# Mutations in a nanobody against an HPt domain-containing protein

The target is an HPt domain-containing protein from unclassified Betaproteobacteria.

Target sequence: MRMKIRLEVEPSLKELVPDFLENRRRDLERMRQALQAGDLAAIRDVGQNIRCFSRVYGFDDLTALGEEIRCAADECSTMRIVSLQGKLADYLSRVEIG

Starting nanobody, numbered sequentially along the chain: QVQLQESGGGLVQPGGSLRLSCAASGSVSSIKLMGWYRQPPGKQREWVATIFSNGKIAYADSVKGRFAISRDNAKNTVYLQMNDLKPEDTAVYYCNAYGRRGESWGQGTQVTVSS

All structures and binding outcomes described here are computational predictions, and none has been measured.

## K32R and N96Y

Together, K32R in CDR1 and N96Y in CDR3 are predicted to strengthen binding, and this variant becomes the baseline. Arginine rests against target L16, as lysine did. Tyrosine keeps the asparagine's contact with target F53 and also reaches V56, while binder F52 loses target L16. Fuller coverage of a hydrophobic patch may explain the gain, although the pairing leaves each mutation's share unclear.

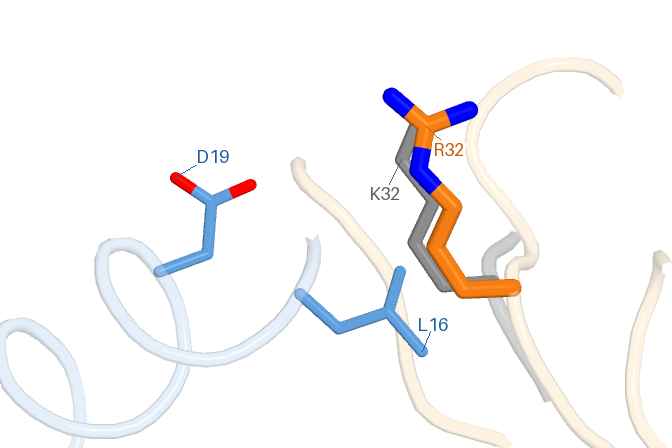
K32R beside target L16 and D19, with the old side chain gray, the new one orange and target residues blue. The close-ups each come from a single predicted structure, whose polar contacts are dashed; the description keeps to bonds found in a majority of the models.

## R32K and E103K

Combining R32K with E103K in CDR3 leaves the ranking about level, so the baseline stays. The nanobody adopts a different pose, in which K32 retains target L16 and forms a salt bridge with target E15. Position 103 gives up its salt bridge to target R24 and its contact with F53, and places a positive charge near target R26. These changes may offset one another.

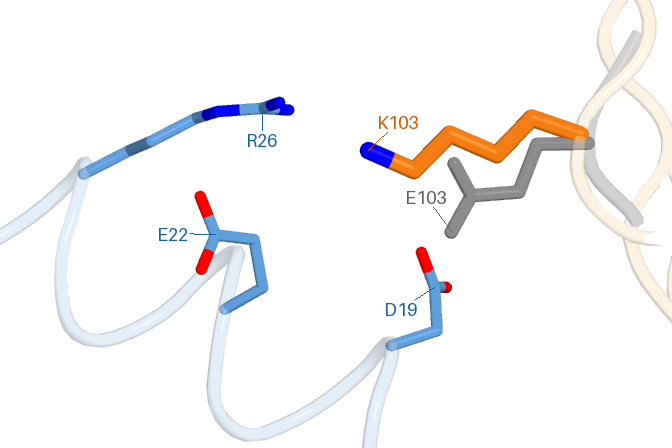
E103K with target D19, E22 and R26, the old binder superimposed on the new pose.

## N54L

The CDR2 mutation N54L comes out behind in the prediction. Asparagine only grazes target S12, and leucine finds no lasting partner. So small a change in contacts does not readily explain the result.

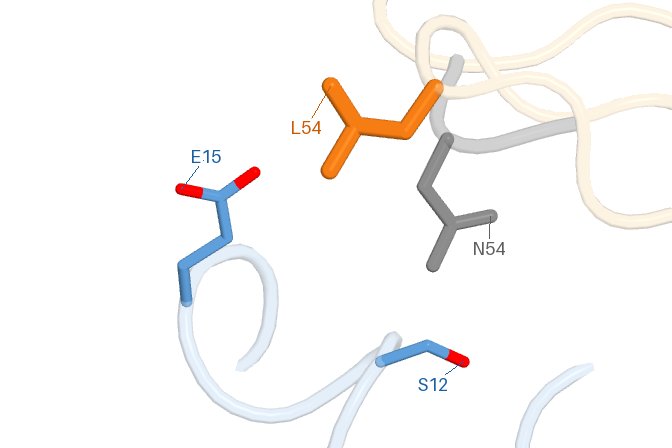
N54L with target S12 and E15.

## R32P and Y96N

A variant carrying R32P and Y96N ranks far worse than the baseline. Proline still meets target L16, but asparagine only brushes target F53, where tyrosine covered both F53 and V56. Lost aromatic packing is a plausible cause, though proline may also distort CDR1.

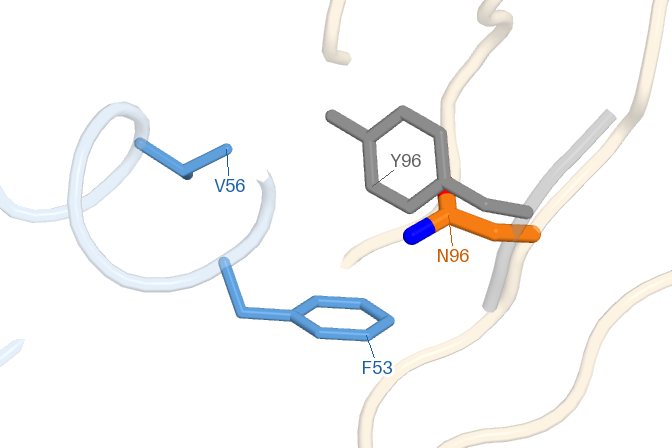
Y96N with target F53 and V56.

## L33E

In CDR1, L33E is predicted to weaken binding. Leucine lies against target V56 and Y57, whereas glutamate makes a hydrogen bond to Y57. Binder Y96 also loses target V56, and binder R45 loses target Q48. Gains elsewhere, including a salt bridge from binder R32 to target D19, apparently fail to compensate for placing a charge on a hydrophobic surface.

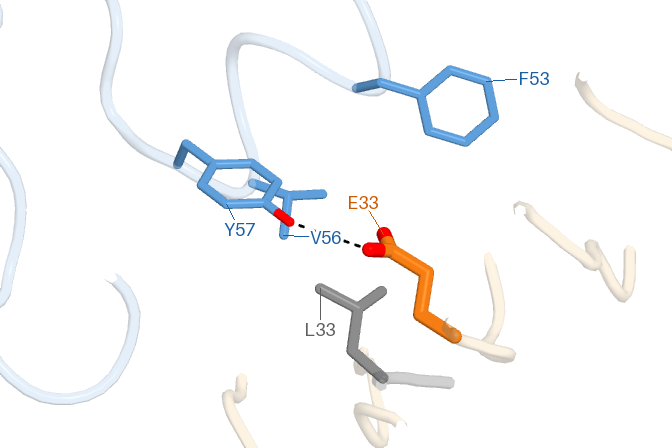
L33E with target F53, V56 and Y57.

## L33I and T50A

Pairing L33I with T50A in CDR2 underperforms in silico. Isoleucine only skims target V56 and Y57, and alanine loses the threonine's faint contact with V56. Both the altered branching and the shorter side chain could loosen the fit around this patch.

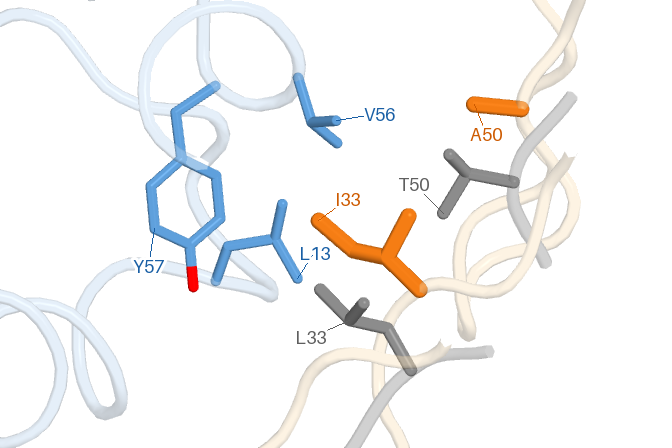
L33I and T50A with target L13, V56 and Y57.

## F52L

With F52L in CDR2, the nanobody is predicted to bind worse. Either side chain contacts target L13, but binder Y98 loses its packing against target F53. The larger aromatic ring may help seat the nanobody in a way that leucine cannot.

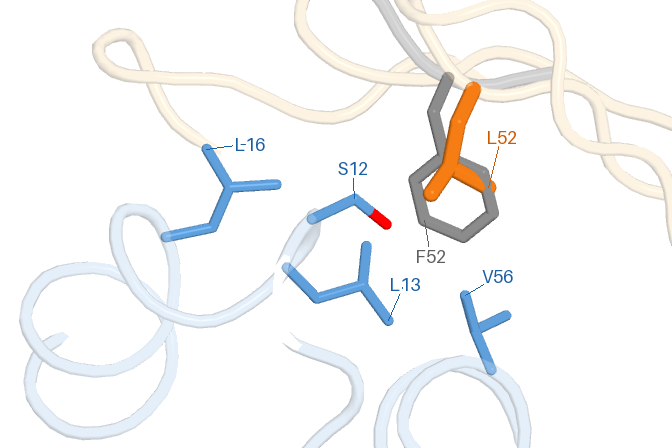
F52L with target S12, L13, L16 and V56.

## Y98R and R100D

The CDR3 pair Y98R and R100D ranks worse. Tyrosine hydrogen-bonds to the backbone of target D19 and F20 and nestles among F20, F53 and Y57, while arginine makes only glancing contacts. At position 100, a salt bridge to target D19 gives way to two neighbouring negative charges. Either loss could outweigh the new contacts that CDR2 makes with target S12 and L16.

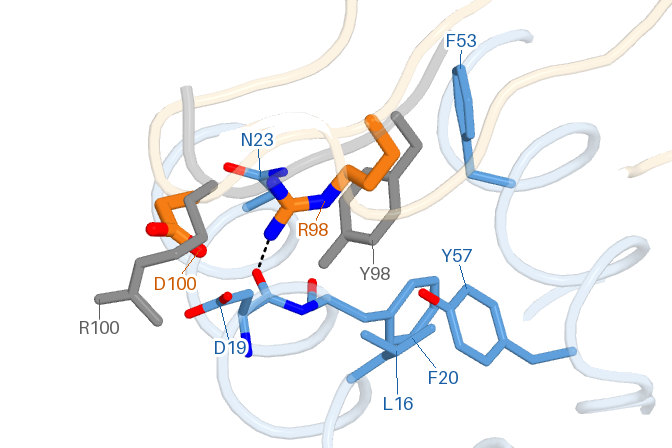
Y98R and R100D with target L16, D19, F20, N23, F53 and Y57.

## Y96K

On its own, Y96K comes out far behind in the prediction. The resulting pose is too uncertain for the lysine's contacts to be assigned. Since tyrosine covers target F53 and V56, a flexible, charged side chain is probably a poor match for this nonpolar site.

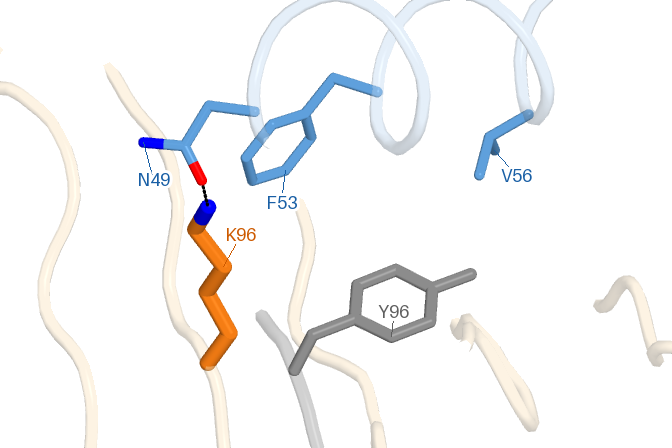
Y96K with target N49, F53 and V56.

## E103D

Shortening a CDR3 side chain through E103D outperforms the baseline in silico and is carried forward. Aspartate preserves the salt bridge to target R24 and the contact with F53, and remains near the like-charged target D27. It adds hydrogen bonds to target N23 and N49, suggesting that the shorter chain positions its carboxylate more favorably. Elsewhere, binder R32 pairs with target D19 and binder F52 regains target L16, while binder Y98 loses a backbone hydrogen bond to target F20.

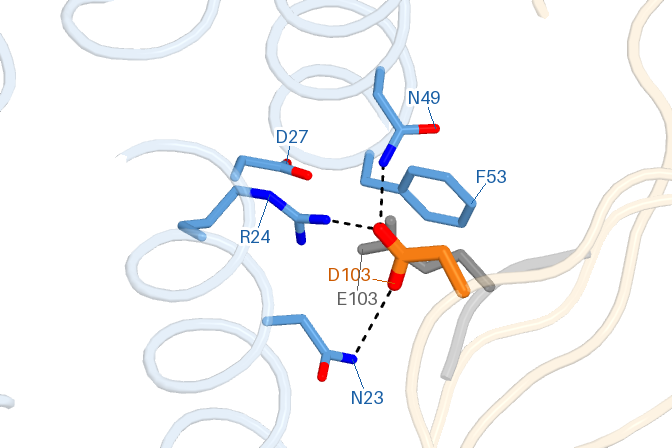
E103D with target N23, R24, D27, N49 and F53.

## S53W

Against this new baseline, S53W in CDR2 is predicted to weaken binding. Serine lightly touches target L16, and tryptophan makes no stable contact despite its size. Binder F52 and Y98 both lose interactions with target Y57, although CDR3 gains polar contacts around target D19. The bulky ring may unsettle its neighbours.

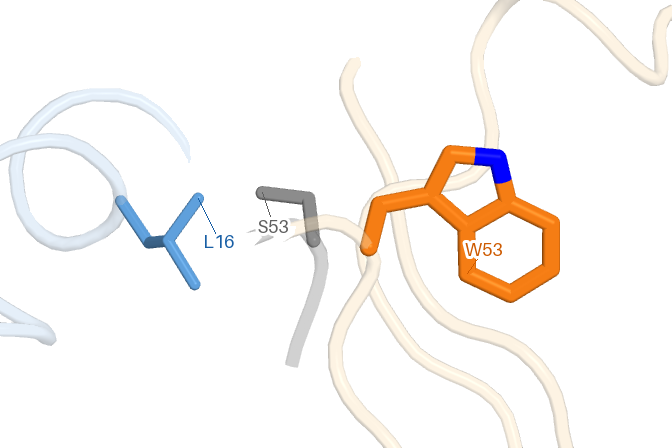
S53W with target L16.

## R32V and S104T

The variant combining R32V with S104T in CDR3 ranks worse. Valine keeps target L16 but cannot form the arginine's salt bridge to D19, which binder R100 takes up. Threonine loses the serine's marginal contact with target F53. Binder Y98 also drops its hydrogen bond to target Y57, and the cost cannot be assigned to either mutation alone.

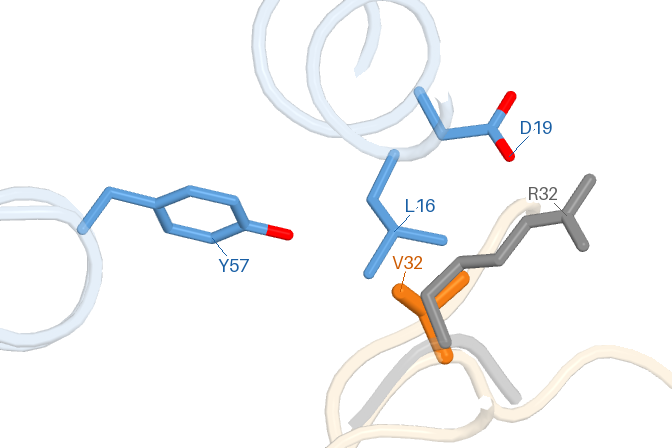
R32V with target L16, D19 and Y57.

## L33K and T50Q

Introducing L33K and T50Q gives a nanobody predicted to bind far worse. Position 33 shifts from target Y57 to V56, glutamine scarcely reaches the V56 side chain on which threonine rested, and binder F52 loses V56 as well. Two long, polar side chains seem ill suited to this hydrophobic region.

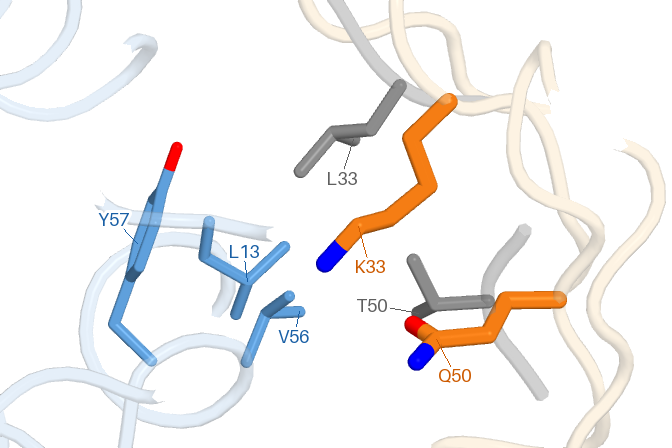
L33K and T50Q with target L13, V56 and Y57.

## Y98P and G99L

The adjacent CDR3 mutations Y98P and G99L underperform in silico. Proline retains only target F53, giving up the tyrosine's packing against D19, F20 and Y57 and its hydrogen bonds. Leucine preserves the glycine's backbone hydrogen bond to target N23. Binder R101 moves close to target R26, so repulsion and an altered loop shape may add to the lost packing.

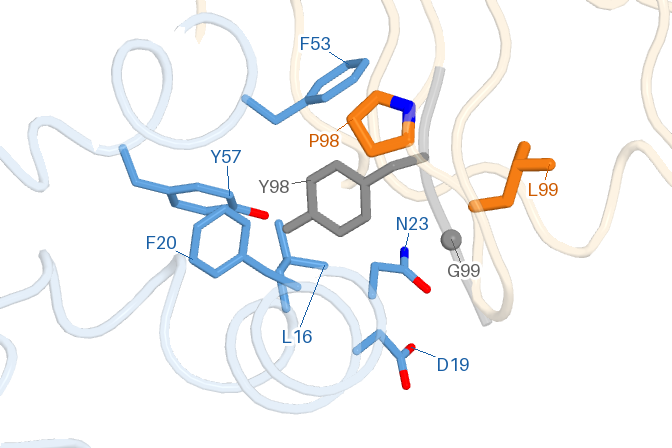
Y98P and G99L with target L16, D19, F20, N23, F53 and Y57.

## K56Q and D103P

Combining K56Q in CDR2 with D103P ranks far worse. Glutamine trades the lysine's salt bridge to target E10 for contacts with S12 and L13. Proline stays against target F53 but loses the salt bridge to R24 and the hydrogen bonds to N23 and N49. Removing charge pairing from both loops probably accounts for much of the decline.

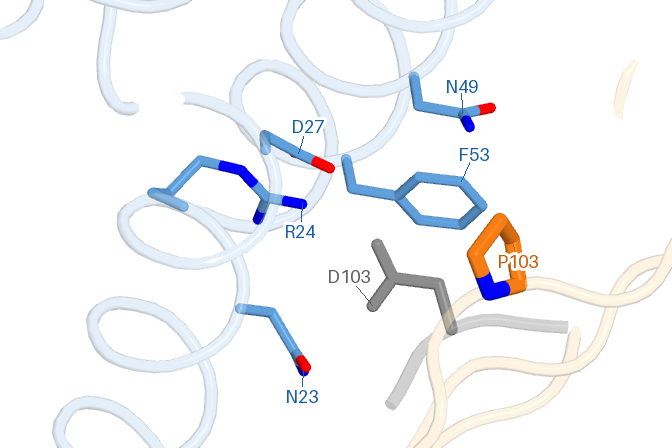
D103P with target N23, R24, D27, N49 and F53.

## Y98E

The CDR3 mutation Y98E comes out ahead in the prediction and joins the baseline. Glutamate gives up the tyrosine's hydrogen bonds to target Y57 and the L16 backbone, yet still lies against F20 and F53 and gains a salt bridge to R24. Keeping this packing while complementing the target's charge may be what separates it from the arginine and proline tried here in paired mutations.

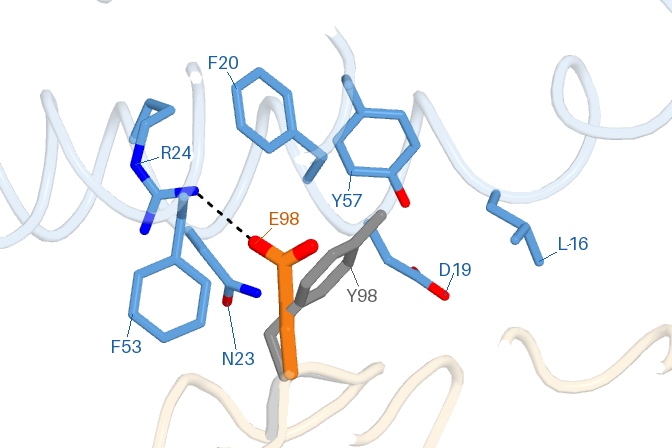
Y98E with target L16, D19, F20, N23, R24, F53 and Y57.

## R32K

Made alone, R32K leaves predicted binding about the same, and the baseline keeps arginine. Lysine maintains contact with target L16 without the salt bridge to D19. Meanwhile, target Y57 gains a hydrogen bond from binder E98 and loses contact with binder F52. The D19 bridge therefore appears dispensable in this setting.

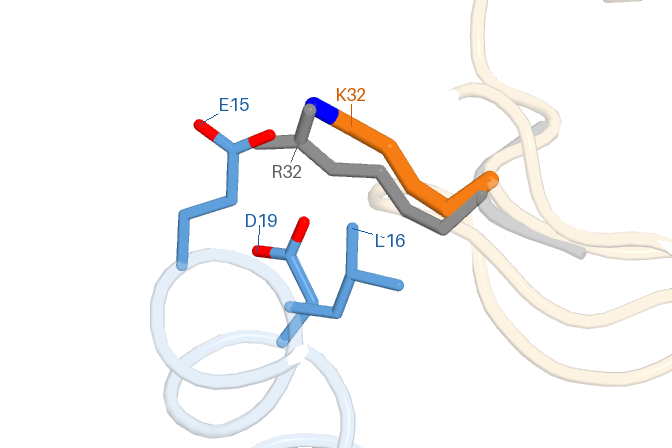
R32K with target E15, L16 and D19.

## K32R, N96Y, Y98E and E103D combined

The best design carries these four mutations. It ranks far better than the starting nanobody, and its interface is predicted with confidence.

Final sequence: QVQLQESGGGLVQPGGSLRLSCAASGSVSSIRLMGWYRQPPGKQREWVATIFSNGKIAYADSVKGRFAISRDNAKNTVYLQMNDLKPEDTAVYYCYAEGRRGDSWGQGTQVTVSS

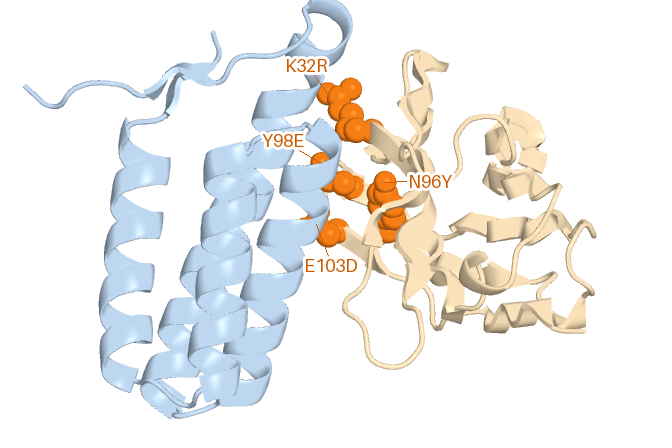
The final complex, with the target pale blue, the binder pale orange and side chains that differ from the start shown as orange spheres.

## What the predictions favor

The predictions favor hydrophobic cover over target F53, V56 and Y57 and the nearby L13 and L16. On the binder, this means tyrosine at 96, leucine at 33 and phenylalanine at 52, with threonine retained at 50. Framework residues Y37, W47 and W105 contact the same target helix as Y96, although their contribution is untested.

Around target R24, acidic side chains are preferred: glutamate at binder position 98, and aspartate at 103, where it also hydrogen-bonds to target N23 and N49. Binder K56 complements target E10, though no variant isolates its value. Position 32 accepts arginine or lysine about equally.

The predictions disfavor charge at binder positions 33 and 96, leucine in place of the ring at 52, and larger hydrophobic residues at 53 and 54, where they find no partner. Every variant introducing proline into CDR1 or CDR3 also falls behind, although each carries a second mutation that may share the cost.